Interviewer: The target is the signal recognition particle 9 kDa protein from Mucoraceae.

Its sequence is: MYITNWDEFQKAAEDLYIASPEQTRYVHTFDRSDGDLVLKITDDRTNIKYKTNQMTDLKKFISLNSVLMLKMMNKEKSGMTLERSSRM

The starting minibinder is: QLRLSNMELTKLVADDIELAMKGNEEPASPLFEKNATYTMEQYRRPSGGPMRLHMKLRNKNGEIIAEAEQ

Co-folded model of the target and the binder:
């Protein structure tokens, strides 16, 4: 299922991971020639996708990826935005 | 194939996407090829060992060209 609104995609992605952390995979496919980025999150039952070629969406992708990566490493509480410490 | 930290691989991929979207034809790293398609998978390993984040970057042929585990 393609979601066309970023905020809806981000919420759906985070909710899917929270519901099924051990089954959820994040996949992105990037075509260097076209600049098309397709994001997918799936637990093999639900399949949520977002497509973009916009630079403004890249910053959002980086932020979401960082949040999800930290959750997968068990280093950040669910639903929190990554906070950057000036010390570390 | 190249082994990196999760943060290094994330930055490498993000920097290349940014350059390509700006219209730069030359990749940020010799790991990437012009006019190529790349797929990144991120998941937790549910095996009997510690839970780890796995990241695998694949080319269009399915070959792993970089990976990270943490």
């Amino acid at each position: 299922m393609y979601i066309t609104n970023w905020d809806e995609f981000q919420k759906a992605a985070e909710d899917l991971y929270i519901a099924s952390p051990e089954q959820t995979r994040y996949v992105h496919t990037f075509d260097r020639s076209d600049g098309d980025l397709v994001l997918k999150i799936t637990d093999d039952r639900t399949n949520i996708k977002y497509k973009t070629n916009q630079m403004t969406d890249l910053k959002k992708f980086i932020s979401l990826n960082s949040v999800l990566m930290l959750k997968m490493m068990n280093k950040e509480k669910s639903g929190m935005t990554l906070e950057r410490s000036s010390r570390m | 194939q190249l082994r990196l930290s999760n943060m290094e691989l994330t930055k490498l991929v993000a920097d290349d996407i940014e350059l390509a979207m700006k219209g730069n034809e030359e990749p940020a790293s010799p790991l990437f090829e012009k006019n190529a398609t790349y797929t990144m998978e991120q998941y937790r390993r549910p095996s009997g060992g510690p839970m780890r984040l796995h990241m695998k970057l694949r080319n269009k042929n399915g070959e792993i060209i970089a990976e990270a585990e943490q």

Designer: Every structure and outcome here is a computed prediction, not a measurement.

Interviewer: The first mutant is L19K. The binder's Leu19 sits in its helix and has no lasting contact with the target. What happens?

Designer: It ranks about the same as the parent sequence, meaning the best design so far, which stays in place unless a mutant beats it. Lys19 also stays clear of the target, which probably explains why adding a charge matters so little.

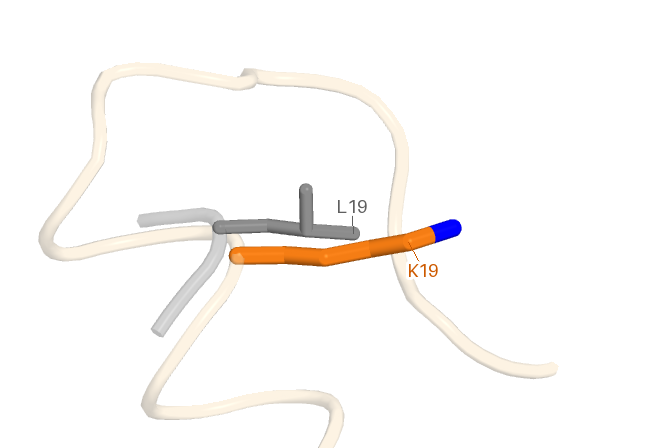
L19K, with the old side chain in gray and the new one in orange; target residues, blue in these close-ups, are too distant to appear. Only one of the repeated predictions is pictured each time, with dashes for its possible hydrogen bonds; some don't hold up in repeat predictions, and the text doesn't count them.

Interviewer: Next is E18F+Y38D. The binder's helical Glu18 rests against the target's Met55 and Leu58. Tyr38, in the binder's first strand, makes a backbone hydrogen bond with the target's Phe30 and leans on Arg32.

Designer: The ranking holds steady. Phe18 meets the same hydrophobic residues, while Asp38 keeps the backbone bond and forms a salt bridge with Arg32. The bridge may simply replace the lost ring contact, but the swaps can't be judged separately here.

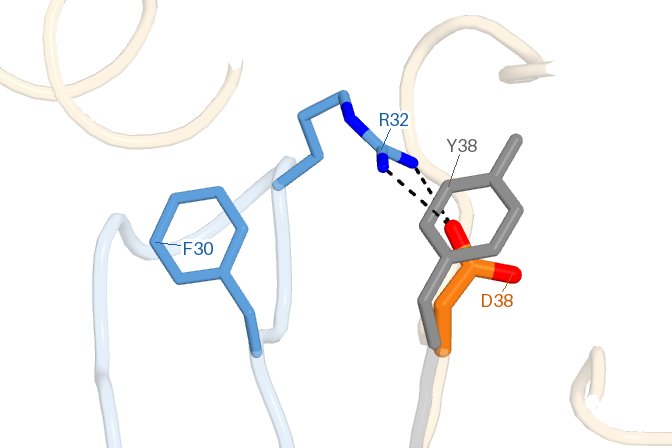
Y38D beside the target's Phe30 and Arg32.

Interviewer: What about E33Q? Glu33, in a binder loop, only grazes the target's Arg32.

Designer: There is no real change in rank. Gln33 is just as peripheral, so the acid was probably too loosely associated with the arginine for its charge to count.

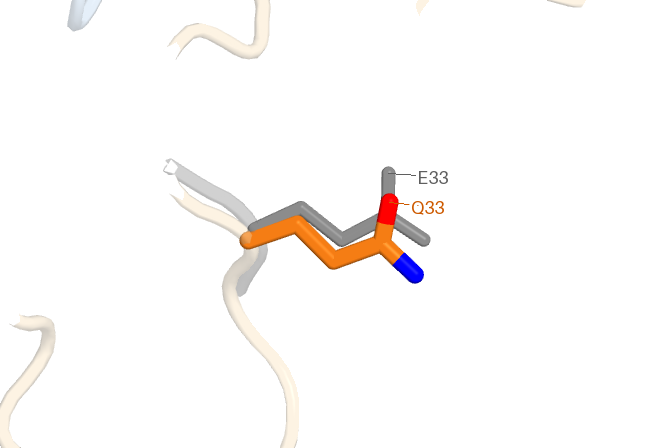
E33Q, with no target residue near enough to draw.

Interviewer: R44E reverses a charge in the binder's first strand. Arg44 lies against the target's Met72 and hydrogen-bonds to its backbone.

Designer: This mutant ranks level with the parent sequence. Glu44 still touches Met72, and now has a hydrogen bond to the target's Tyr17 and a salt bridge with Lys75. Elsewhere, the binder's Val13 loses touch with the target's His28. The site seems to offer polar partners for either charge.

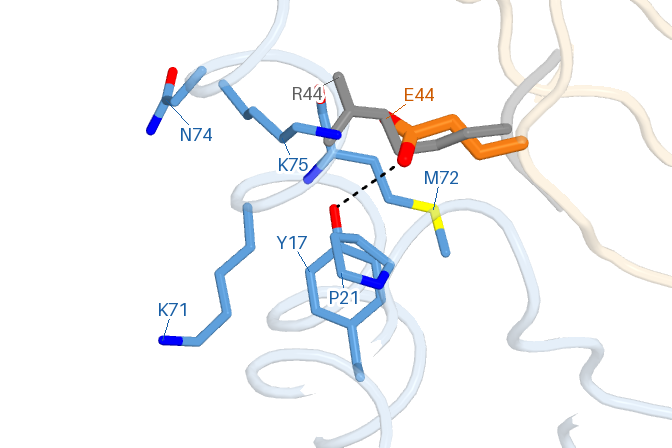
R44E among target residues including Tyr17, Met72 and Lys75.

Interviewer: Now E25G+Y43F. The binder's loop residue Glu25 has a backbone hydrogen bond to the target's Arg32, and Tyr43, in the first strand, lies along the target's Arg25.

Designer: Together they rank neither better nor worse. Gly25 only brushes Arg32, and Phe43 keeps the contact with Arg25. That suggests the loop's hydrogen bond and the tyrosine's hydroxyl are dispensable, though opposing effects could be hidden in the pair.

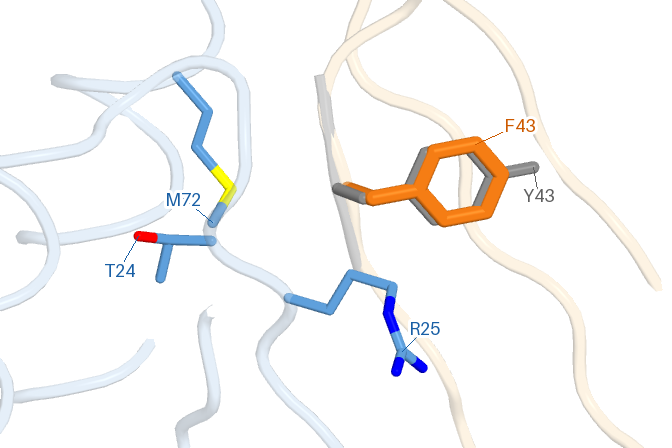
Y43F with the target's Thr24, Arg25 and Met72.

Interviewer: M7F changes a residue early in the binder's helix, where Met7 makes no consistent contact with the target.

Designer: The rank stays about where it was. Phe7 reaches the target's Met69 and Met73, and the binder's Thr10 now meets Met69, while Val13 leaves the target's His28. An aromatic ring suits methionines chemically, but these added contacts bring no net gain.

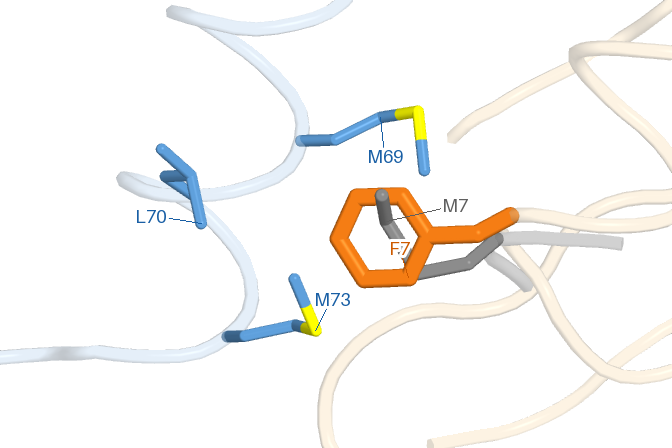
M7F near the target's Met69, Leu70 and Met73.

Interviewer: And A36Y? Ala36, in the binder loop just before the first strand, pairs its backbone with that of the target's Arg32.

Designer: It comes out even with the parent sequence. Tyr36 keeps that bond and settles against the target's Phe30 and Arg32, and the binder's Asn24 gains a backbone hydrogen bond to Arg32. However, the binder's Val13, Ala14 and Pro27 lose their contacts with the target's His28, Ile62 and Arg32, respectively. The gains and losses may cancel.

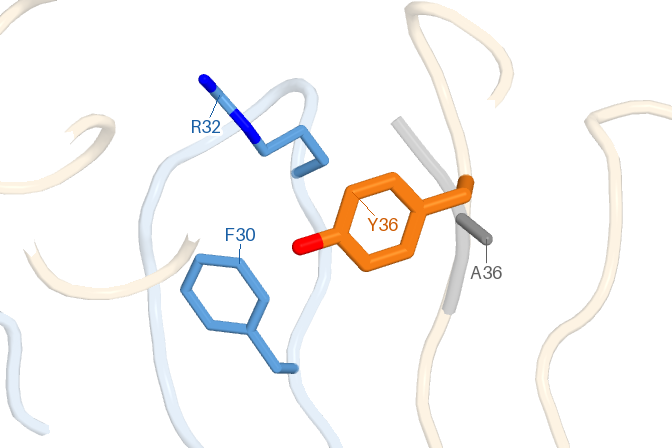
A36Y alongside the target's Phe30 and Arg32.

Interviewer: P50E falls in the binder's second strand. Pro50 has no persistent contact with the target.

Designer: This mutant ranks better and becomes the parent sequence. Glu50 has no persistent contact in this prediction either, so the interface doesn't explain the gain. Proline restricts the backbone and lacks an amide hydrogen, so removing it may help the strand take a suitable shape.

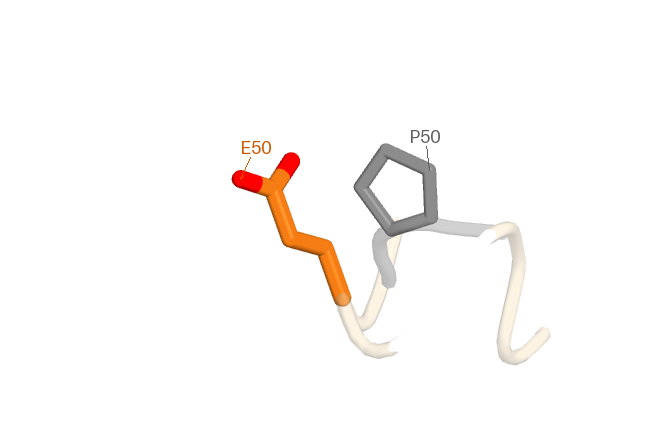
P50E, with no target residue within drawing range.

Interviewer: With Glu50 in place, E18D shortens the helix residue that rests on the target's Met55 and Leu58.

Designer: It makes little difference to the ranking. Asp18 still reaches Leu58 but no longer Met55, and the binder's Arg44 loses a contact it had with the target's Tyr17. Neither lost contact appears essential.

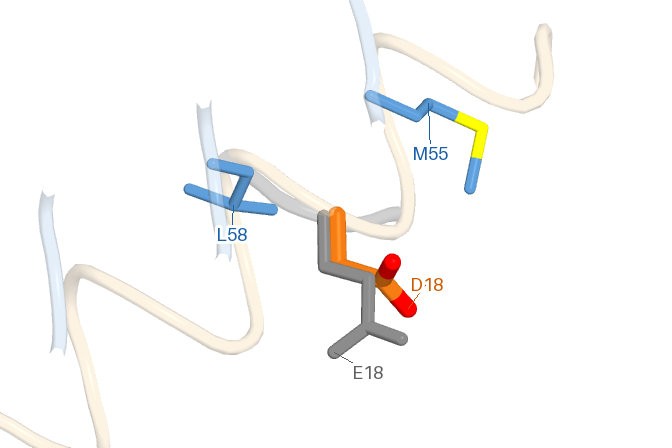
E18D next to the target's Met55 and Leu58.

Interviewer: M51A trims a side chain in the binder's second strand. In the current parent sequence, Met51 touches the target's Glu22.

Designer: The two rank about equally. Ala51 loses contact with the target. The binder's Ile17, Thr37 and Gln42 pick up contacts with the target's Phe61, Asp31 and Tyr26, respectively, while Gln42 loses its hydrogen bond to Asn65 and Arg44 leaves Tyr17. The interface seems to absorb the swap by rearranging.

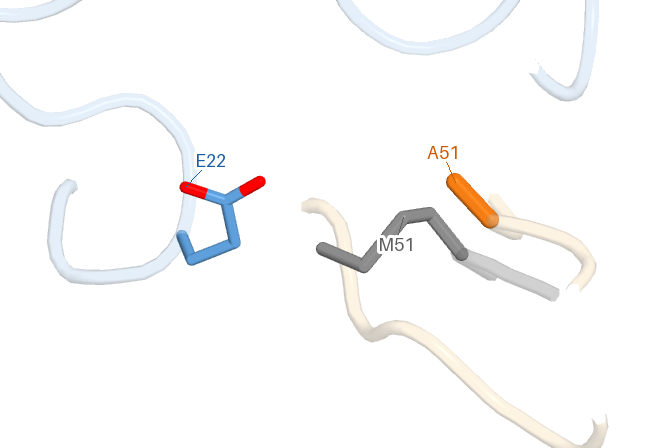
M51A near the target's Glu22.

Interviewer: Next comes A14Q. The binder's Ala14 sits in the helix, against Ile62 of a target helix.

Designer: The mutant ranks better, so Gln14 is carried forward. It touches the same Ile62, while the binder's Val13 loses the target's His28. Glutamine's longer side chain may cover the isoleucine more fully while leaving its amide exposed to water. No new hydrogen bond appears, and the contacts alone don't establish the cause.

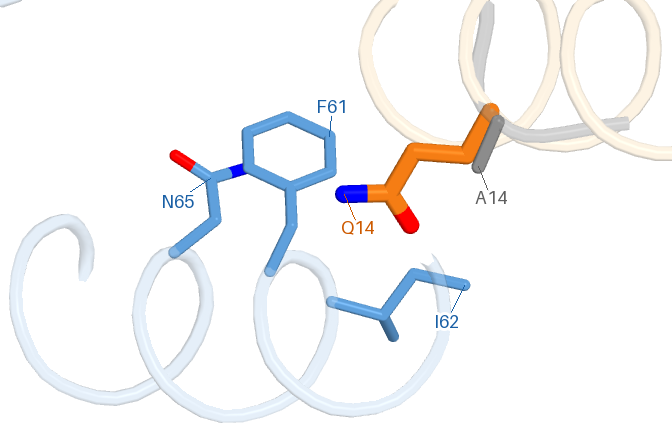
A14Q with the target's Phe61, Ile62 and Asn65.

Interviewer: What does E18F do by itself in this parent sequence? The binder's Glu18 still lies against the target's Met55 and Leu58.

Designer: It leaves the rank essentially unchanged. Phe18 touches the same residues. With glutamate, aspartate and phenylalanine all tolerated, this position seems fairly indifferent to size and charge, even beside hydrophobic partners.

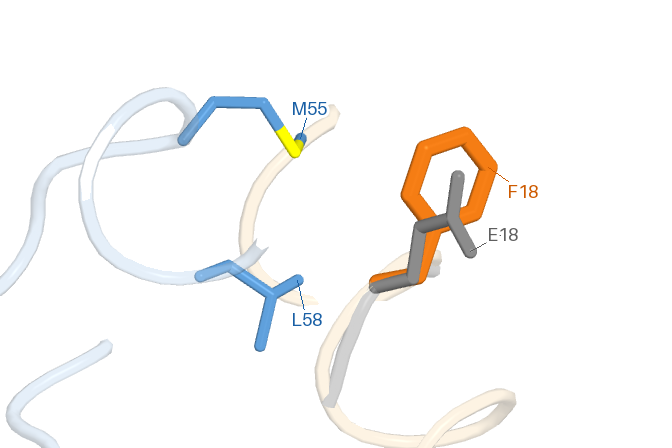
E18F facing the target's Met55 and Leu58.

Interviewer: T10A is in the binder's helix, where Thr10 now touches the target's Met69.

Designer: That ranks better, and Ala10 joins the parent sequence. It keeps the Met69 contact, while the binder's Asn6 reaches the target's Met73 and Met7 reaches Met69 and Leu70. The smaller side chain may let this end of the helix settle closer. Alanine also favors helices more than threonine does and puts no hydroxyl against the methionine.

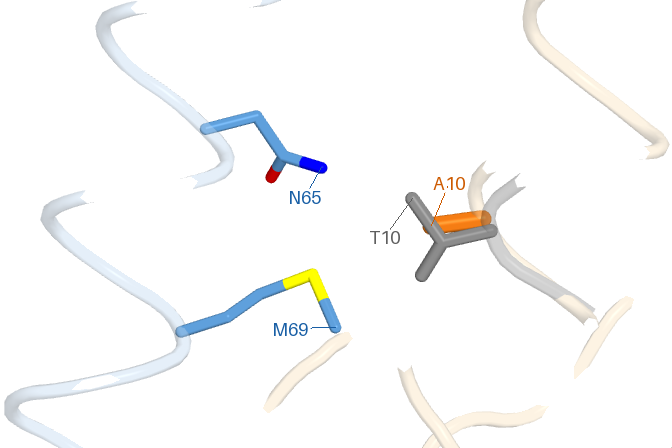
T10A beside the target's Asn65 and Met69.

Interviewer: Then there's A20N+A36R. The binder's helical Ala20 touches the target's Phe30 and Arg32, and Ala36 has its backbone bond with Arg32.

Designer: The pair ranks better, and both swaps are kept. Asn20 stays against Phe30 and hydrogen-bonds to the backbone of Arg32. Arg36 retains its backbone bond and lies against Arg32, despite their like charges. The binder's Tyr38 gains side-chain contact with Phe30, Arg44 bonds to the backbone of the target's Asn74 and Glu76, and Pro27 leaves Arg32. The added hydrogen bonds may help, but neither swap can be credited alone.

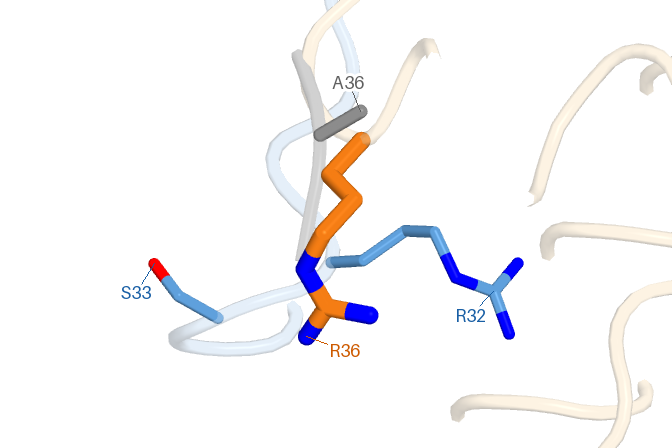
A36R by the target's Arg32 and Ser33.

Interviewer: D16E lengthens an acidic side chain in the binder's helix. Asp16 forms a salt bridge with the target's Arg32.

Designer: This one ranks worse, so Asp16 stays. Glu16 keeps the bridge and also touches the target's Phe30, as does the binder's Val13, while Ile17 and Met21 reach the target's Leu37. But the binder's Asn20 loses both its Phe30 contact and its bond to the Arg32 backbone, and Glu18 loses a salt bridge with the target's Lys59. The extra methylene probably shifts the helix out of its preferred position.

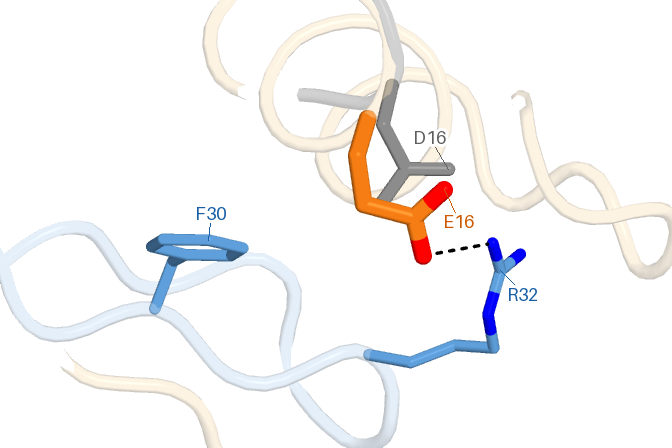
D16E with the target's Phe30 and Arg32.

Interviewer: How about M40V? Met40, in the binder's first strand, meets the target's His28 through both a backbone hydrogen bond and its side chain.

Designer: It ranks on a par with the parent sequence. Val40 keeps only the backbone bond. The binder's Gln42 now touches His28, and Pro27 replaces Arg36 against the side chain of the target's Arg32. Valine suits strands, and the backbone pairing likely matters more here than methionine's reach.

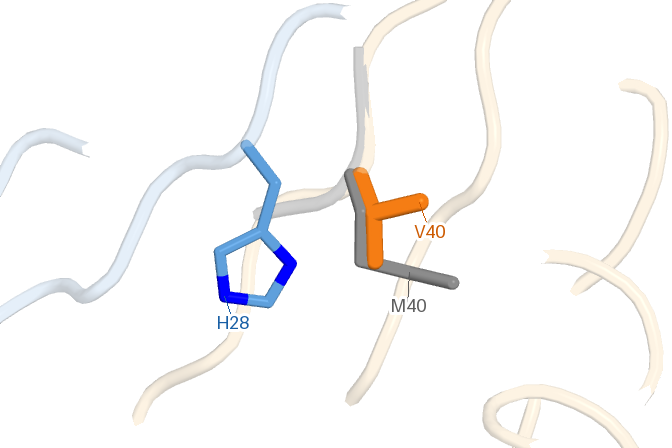
M40V opposite the target's His28.

Interviewer: E50T returns to the binder's second strand, where Glu50 by now rests against the target's Lys75.

Designer: The ranking hardly moves. Thr50 also touches Lys75, so a negative charge seems unnecessary. That fits the idea that the earlier gain came from removing proline.

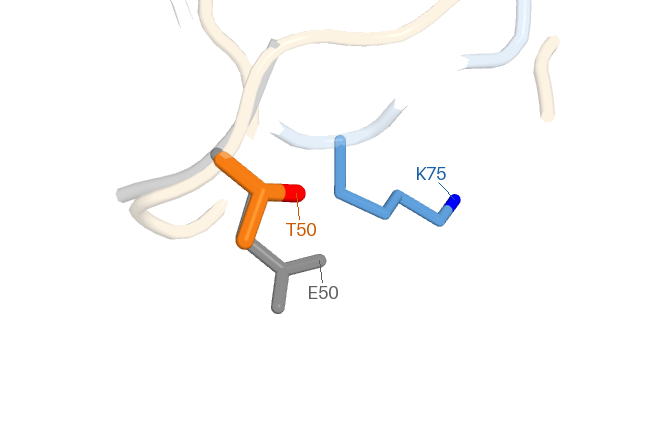
E50T next to the target's Lys75.

Interviewer: And E41I? Glu41, in the binder's first strand, lies against the target's Val27.

Designer: It ranks much like the parent sequence. Ile41 keeps that contact. A hydrophobic side chain is a natural match for valine, but glutamate's methylenes may already supply what this spot needs.

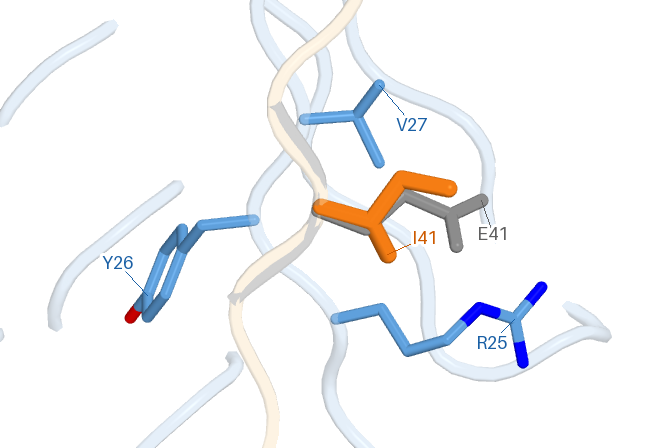
E41I across from the target's Arg25, Tyr26 and Val27.

Interviewer: Which design is best overall?

Designer: The one carrying T10A+A14Q+A20N+A36R+P50E. It ranks far better than the start, and its interface is predicted with confidence.

Its sequence is: QLRLSNMELAKLVQDDIELNMKGNEEPASPLFEKNRTYTMEQYRRPSGGEMRLHMKLRNKNGEIIAEAEQ

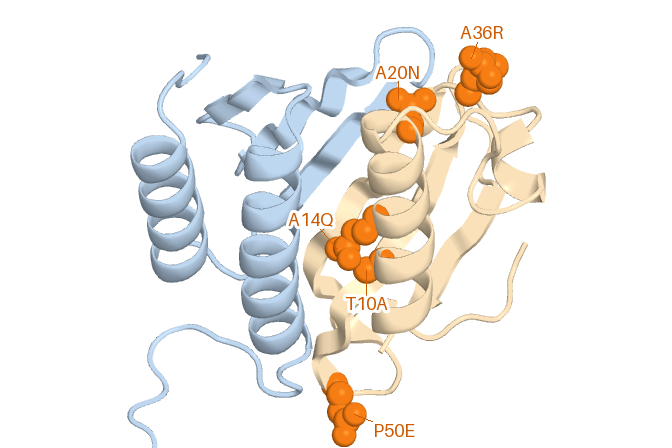
The final complex, with the target in pale blue, the binder in pale orange and side chains that differ from the start as orange spheres.

Interviewer: What does this target want from a binder?

Designer: The predictions favor a strand paired with the target's own, with a helix alongside. Binder positions 36, 38, 40 and 42 bond backbone to backbone with the target's Arg32, Phe30, His28 and Tyr26. Side chains along that strand can vary, as the swaps at 38, 40, 41, 43 and 44 suggest.

In the binder's helix, they favor a small alanine at 10 against the target's Met69 and the longer glutamine at 14 against Ile62. The binder's Met7, Ile17 and Met21 add hydrophobic contact with the target's helices, as do Leu53 and Met55 from the second strand, though those contacts are not shown to be essential. Around the target's Arg32, the preferred arrangement is a short acid at binder position 16, with Asn20 and Arg36 as a pair.

The things to avoid are proline at 50 and the longer glutamate at 16, which keeps the salt bridge but appears to unsettle its neighbors. Extra hydrophobic bulk at 7, 18 or 36 brings no predicted gain.